User: What surface of the target does this nanobody cover? The target is a RelE family toxin from a type II toxin-antitoxin system of an unclassified Frankia.

Target sequence: MKYTFRWRERAVRQLRAIPQPTALALLRALSLLGDDPRRPGSQVKKLAGHEDRYRLRVGDHRLLYEMDDGVLVVLAVGVGHRREVYCGM

Starting nanobody, numbered sequentially along the chain: EVQLVESGGGLVQAGGSLRLFCAASGFTIEYHFIAWLRQAPGKRREWVALIVDDPAQWYADSVKDRFTISRDNAKNTVSLQMNSLKPEDTAIYFCARVGGNTFDLWGQGTQVTVSS

Computed backbone of the complex, before any changes:
Amino acid sequence: MKYTFRWRERAVRQLRAIPQPTALALLRALSLLGDDPRRPGSQVKKLAGHEDRYRLRVGDHRLLYEMDDGVLVVLAVGVGHRREVYCGM
Amino acid sequence: EVQLVESGGGLVQAGGSLRLFCAASGFTIEYHFIAWLRQAPGKRREWVALIVDDPAQWYADSVKDRFTISRDNAKNTVSLQMNSLKPEDTAIYFCARVGGNTFDLWGQGTQVTVSS
């Protein structure tokens, strides 16, 4: 089942702030995920405390998303580690 | 058949504008990320612009603030508005769908020529 994508305004601003090659790599990984979101690889981690919230890792960057009835909602994009864009982790 | 078809290219003087269109058939662009790339004579293809959602666009530094990518889901098209064109913008312009290892579907391209 294919998923459409929606982007929160914060995530859009964050995508624009990262280098073009990195943005493309994130989008390629996200496109693959949208084709088969039920088979996360080692680069995907389900986050505790939320029903369908996940983190996708690509290189030094992380993408936070939720799945909601055929829509993959991108919540945030950031650099990994303690300076990540994850709120309330 | 699954296709992307570009149109709107042509000859324009430096400082001028052109609008390119990318029409998708056989699939729905709303499920995909669409990019514009270009290839100048003797050079490799380079990324120009990308749209992931109506408000989410991304641009190469060389075209930032001059080019605008947009998507019309009702017409199943993506367009590229090109303003303040320079001779260095001369190239064949391609639209492509993000997928696989890089891009998994390409148009045939449309020529843009910017004269001094």

Expert: It covers the target's strand from Thr4 to Trp7 and the helical surface from Val12 to Ser31, where hydrophobic side chains such as Leu24 and Leu27 lie among polar ones such as Arg16 and Arg28. All structures and effects here come from computer modelling, not from measurement.

User: What does F33Y/D53Y do? The binder's Phe33, in CDR1, rests against the target's Phe5, Leu27, Leu30 and Ser31. Its Asp53, in CDR2, hydrogen-bonds to the target's Trp7 backbone.

Expert: This candidate is predicted to diminish binding sharply, and no reliable complex emerges. A hydroxyl may suit that greasy patch poorly, or the hydrogen bond may be missed. The starting design remains the baseline.

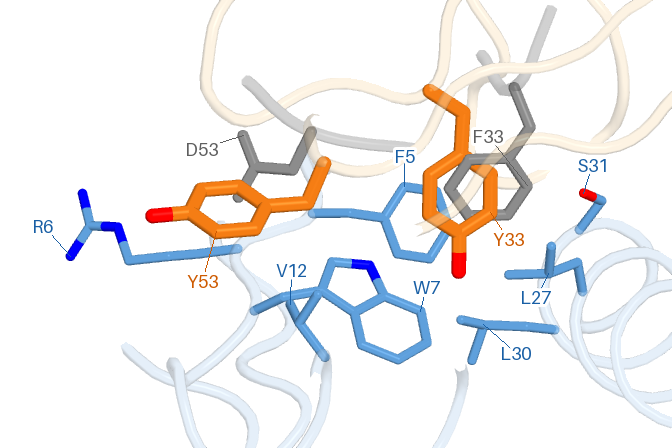
F33Y/D53Y near the target's Phe5, Trp7 and Leu27, with old side chains gray, new ones orange and target residues blue. Each close-up shows one of several predicted models, with close polar atoms joined by dashes; the description keeps to bonds found in a majority of the models.

User: And G99E/F103L, in CDR3? Gly99 has no steady contact, while Phe103 touches the target's Leu24.

Expert: Predicted binding is greatly diminished, with no trustworthy placement. Leucine may cover Leu24 less well, or the loop may need glycine's flexibility.

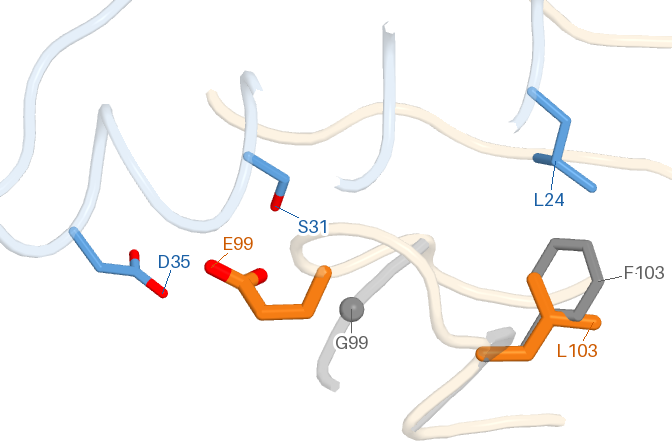
G99E/F103L overlaid on the earlier pose, near the target's Leu24 and Ser31.

User: What about A56L/W58L, in CDR2? Ala56 meets the target's Val12, and Trp58 lies across its Arg16, Gln20 and Ala23.

Expert: The pair is predicted to diminish binding severely. The binder's position becomes uncertain, and either substitution could be responsible.

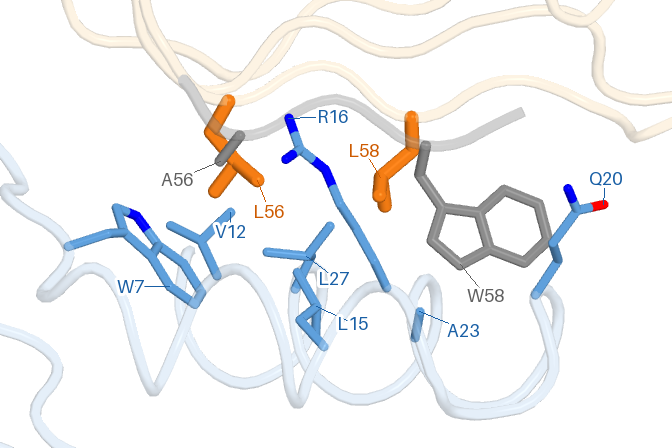
A56L/W58L near the target's Val12, Arg16 and Gln20.

User: In CDR3, Val98 contacts the target's Leu27 and Arg28, and Thr102 grazes Arg28. How does V98L/T102G fare?

Expert: It is predicted to boost binding and becomes the baseline. Both positions keep their partners, though the binder's Val52 loses touch with Leu27. Leucine may fill the space better, or glycine may relax the loop, but the contacts don't settle it.

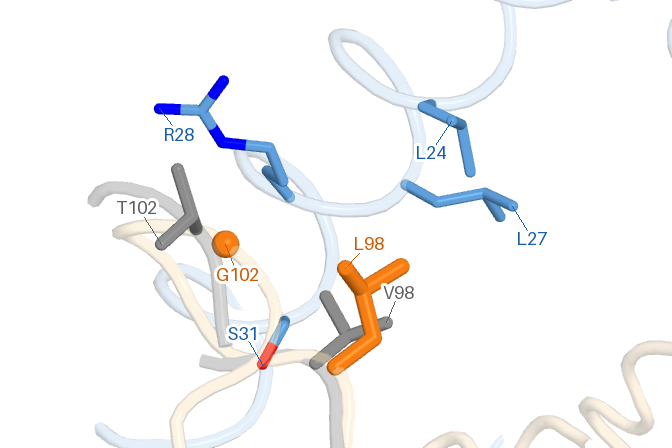
V98L/T102G beside the target's Leu27 and Arg28.

User: What of V52W/G100V? Val52 in CDR2 touches the target's Trp7, and Gly100 in CDR3 skims its Arg28, Ser31 and Leu32.

Expert: Binding is predicted to diminish markedly, without a dependable pose. Tryptophan may be too large beside Trp7, or branched valine may strain CDR3.

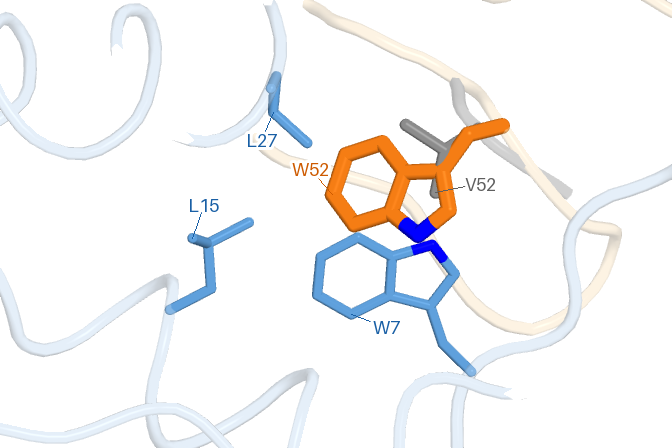
V52W near the target's Trp7, Leu15 and Leu27.

User: How about F33V/W58D? Phe33 sits in the target's patch around Phe5 and Leu30, and Trp58 now spans its Arg16, Gln20, Ala23 and Leu27.

Expert: A large predicted drop in binding follows, and the complex is poorly defined. Losing both aromatic rings probably leaves too little nonpolar surface against the target.

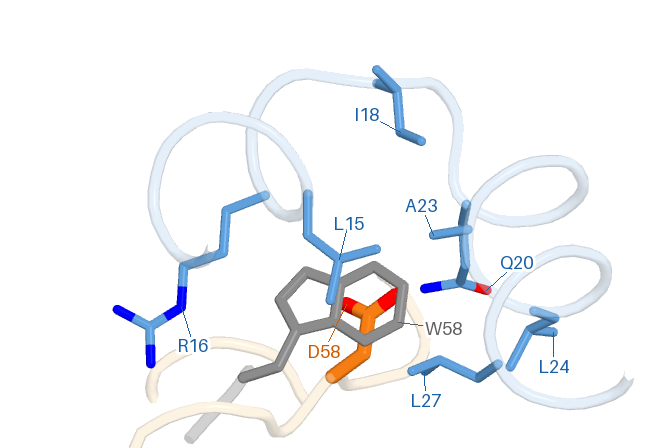
W58D near the target's Arg16, Gln20, Ala23 and Leu27.

User: And A56L/W58F? Ala56 currently touches the target's Trp7, and Trp58 covers that same helical stretch.

Expert: These substitutions are predicted to diminish binding heavily. Leu56 reaches the target's Trp7 and Leu15, while Phe58 contacts its Leu15, Ala23 and Leu27. The binder's Val52 regains Leu27, but its Asp53 loses the hydrogen bond to Trp7, perhaps because extra bulk at 56 displaces the loop.

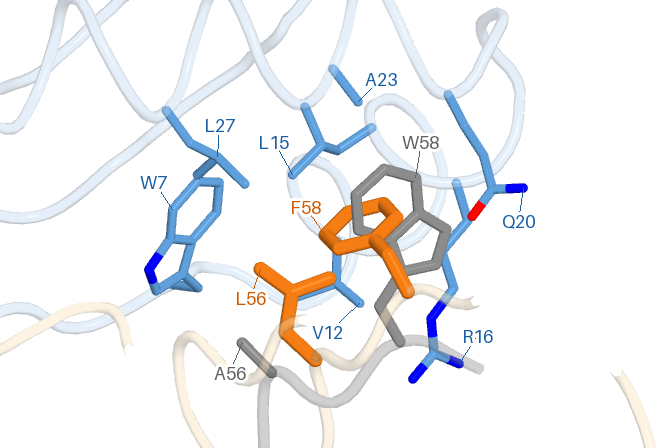
A56L/W58F among the target's Trp7, Leu15, Ala23 and Leu27.

User: What happens with P55E/G100Y? Pro55 in CDR2 only brushes the target's Val12 and Arg16, as Gly100 does its Arg28, Ser31 and Leu32.

Expert: The prediction is a boost in binding, making this the baseline. Tyr100 forms backbone hydrogen bonds with the target's Arg28 and Ser31 and lies against its Ala29 and Leu32. The binder's Val52 recovers Leu27, and Glu55 has no steady partner. Covering more of the helix is a plausible reason, though removing proline could also matter.

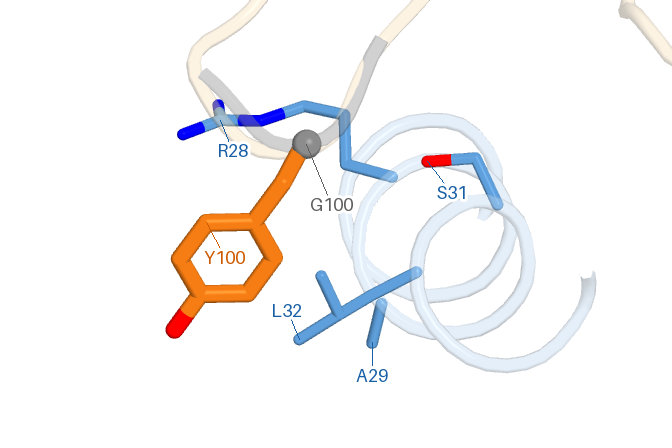
G100Y beside the target's Arg28, Ala29, Ser31 and Leu32.

User: Consider W58F/L98W. Trp58 here touches the target's Arg16, Gln20, Ala23 and Leu24, and Leu98 its Leu27 and Arg28.

Expert: Modelled binding diminishes steeply, and the binder shifts. Phe58 meets only the target's Leu15, while Trp98 touches its Leu27 and hydrogen-bonds to Ser31. New contacts form elsewhere, but CDR1 lets go of the target's Tyr3, Thr4 and Leu30. The large ring at 98 may lever the binder out of place.

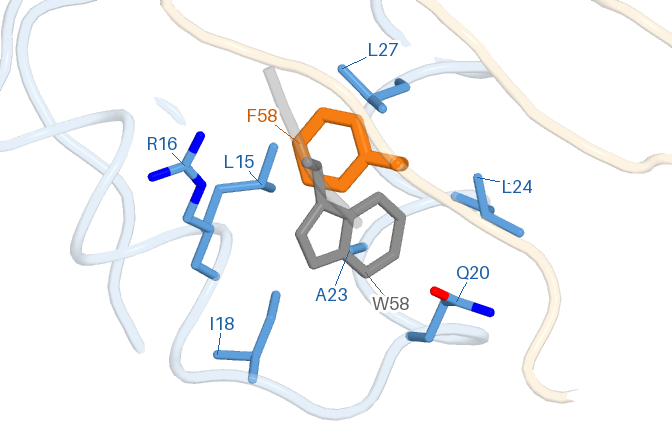
W58F near the target's Leu15, Arg16 and Gln20.

User: What about A56M/W58F? Ala56 nestles against the target's Trp7 and Val12, with Trp58 along the helices.

Expert: This is predicted to diminish binding substantially, leaving no credible arrangement. Each enlargement of Ala56 has fared badly, suggesting limited room, although position 58 always changes with it.

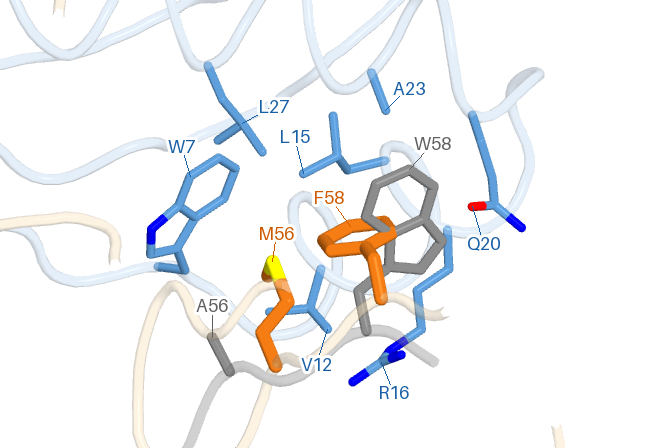
A56M/W58F near the target's Trp7, Val12 and Arg16.

User: And F33Q/G102L? Phe33 still contacts the target's Phe5, Leu27, Leu30 and Ser31, and Gly102 just reaches its Arg28.

Expert: Expect greatly diminished binding, with the docking unresolved. A polar amide is probably a poor match for that hydrophobic patch, and leucine may hinder CDR3.

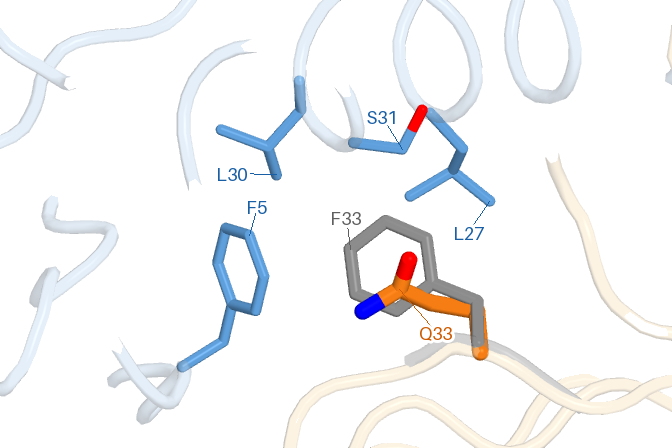
F33Q overlaid on the earlier pose, near the target's Phe5, Leu27 and Leu30.

User: Gln57 in CDR2 makes a backbone hydrogen bond to the target's Arg16, and Gly102 skims its Arg28. What does Q57W/G102Q do?

Expert: It is predicted to diminish binding considerably. Trp57 keeps the bond and leans on Arg16, and Gln102 still only grazes Arg28. However, the binder's Trp58 loses Arg16, and its Tyr100 loses the bond to the target's Ser31, so both loops may be disturbed.

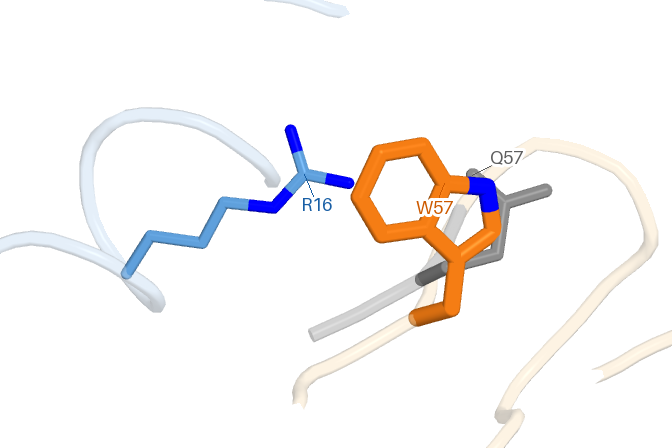
Q57W beside the target's Arg16.

User: How does F33Y/G102P fare, with Phe33 in the target's Phe5 and Leu27 patch and Gly102 near its Arg28?

Expert: Predicted binding diminishes drastically, and no convincing complex forms. The hydroxyl may again be unwelcome, or proline may lock CDR3 into an unsuitable shape.

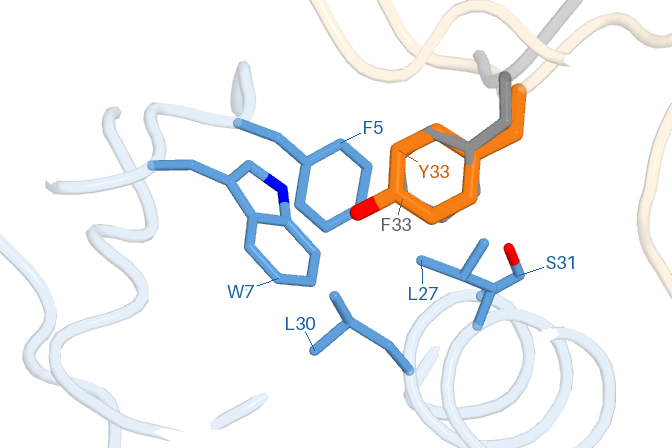
F33Y near the target's Phe5, Leu27, Leu30 and Ser31.

User: What of L98D/G99Q? Leu98 rests on the target's Leu27 and Arg28, and Gly99 lightly touches its Arg28 and Ser31.

Expert: The candidate is predicted to diminish binding strongly, and its placement is unreliable. Burying a charge against Leu27 is probably costly even with an arginine nearby, and losing glycine may add strain.

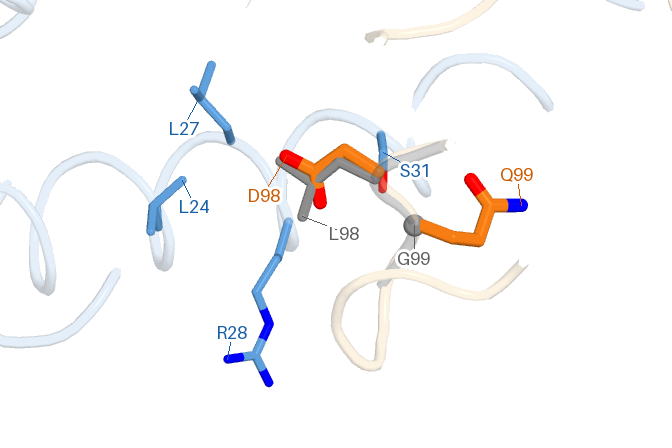
L98D/G99Q overlaid on the earlier pose, near the target's Leu27, Arg28 and Ser31.

User: And W58L/D104E? Trp58 contacts the target's Arg16, Gln20, Ala23 and Leu24, while Asp104 in CDR3 has no steady partner.

Expert: Together they are predicted to boost binding, and the candidate becomes the baseline. Leu58 settles against the target's Leu15 and Arg16, while Glu104 also lacks a steady contact. Leucine may fit snugly there, though the contacts don't fully explain the gain. Its earlier poor showing came with A56L and a different baseline, so context appears to matter.

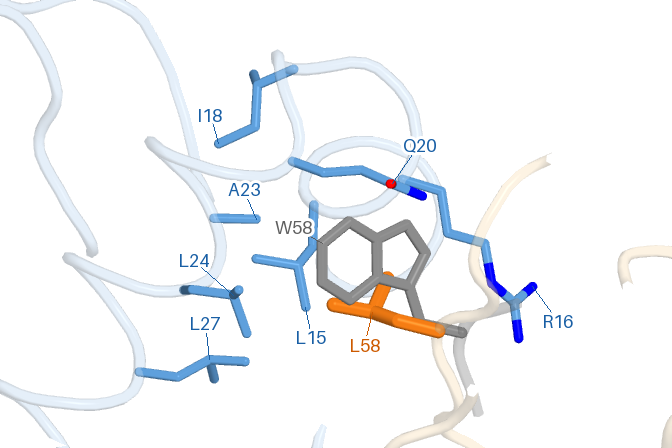
W58L beside the target's Leu15 and Arg16.

User: What about Y31L/Y100T? Tyr31 in CDR1 lies along the target's Lys2, Tyr3 and Thr4. Tyr100 bonds to its Arg28 and Ser31 and covers Ala29 and Leu32.

Expert: Binding is predicted to diminish by a wide margin. Leu31 loses the target's Tyr3, and Thr100 loses its Ala29 and Ser31, although the binder's Leu50 gains Leu27. The smaller side chains probably cover these edges less well.

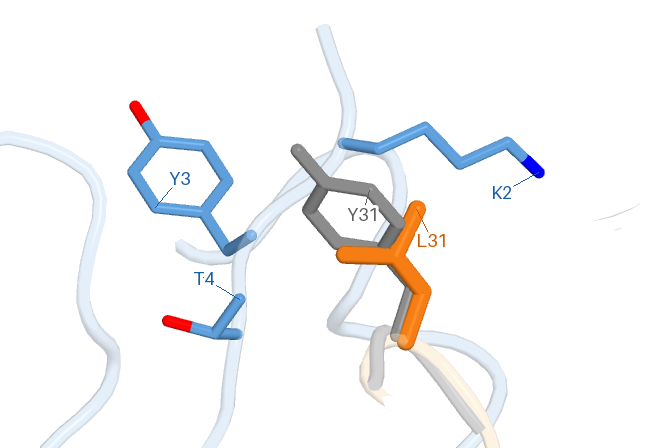
Y31L beside the target's Lys2, Tyr3 and Thr4.

User: And D53N/L98F? Asp53 touches the target's Arg6 and Trp7 and bonds to the Trp7 backbone. Leu98 meets its Leu27 and Arg28.

Expert: The result is a large predicted loss of binding. Asn53 bonds to the target's Phe5 backbone instead, and Phe98 adds its Leu24. The binder's Glu55 takes over the Trp7 bond and forms a salt bridge with Arg6, while its Ala56 leaves the target's Val12. CDR2 seems to rearrange, and the new contacts apparently don't compensate.

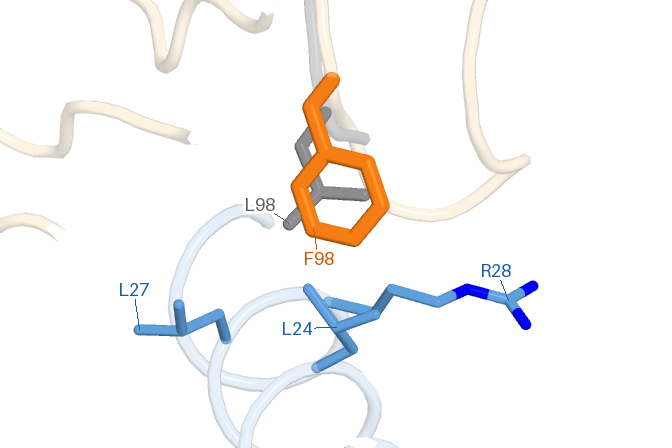
L98F beside the target's Leu24, Leu27 and Arg28.

User: Which design comes out best overall?

Expert: The one carrying P55E/W58L/V98L/G100Y/T102G/D104E. It is predicted to bind far better than the start, with a confidently modelled interface.

Final sequence: EVQLVESGGGLVQAGGSLRLFCAASGFTIEYHFIAWLRQAPGKRREWVALIVDDEAQLYADSVKDRFTISRDNAKNTVSLQMNSLKPEDTAIYFCARLGYNGFELWGQGTQVTVSS

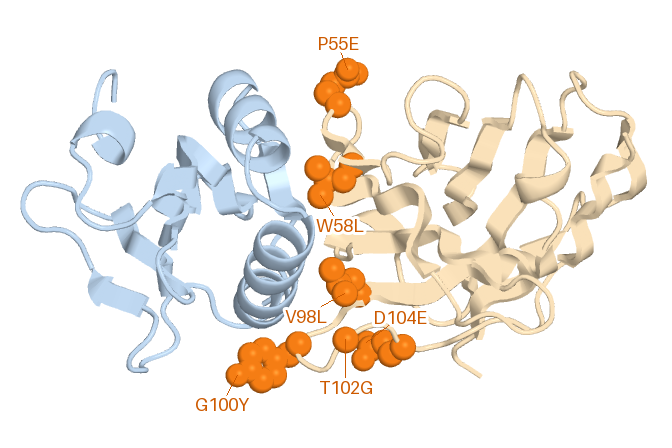
The final complex, with the target pale blue, the binder pale orange and side chains that differ from the start as orange spheres.

User: So what does this target want from a binder?

Expert: The predictions favor a hydrophobic center, with the binder's Phe33, Val52 and Leu98 gathered around the target's Leu27. Along the target's strand, they favor the binder's aromatic Tyr31 against Lys2 to Thr4, and its Asp53 bonding to the Trp7 backbone. On the helices, they favor a small residue at binder position 56, Gln57 bonding to the target's Arg16, leucine at 58 against its Leu15, and Tyr100 over its Ala29 and Leu32. Glycines at binder positions 99 and 102 may help CDR3 fit.

They disfavor polar or smaller replacements for the binder's Phe33, a charge or aromatic ring at 98, and added bulk at 52, 56 or 102. Because the substitutions come in pairs, each single-position preference remains an inference.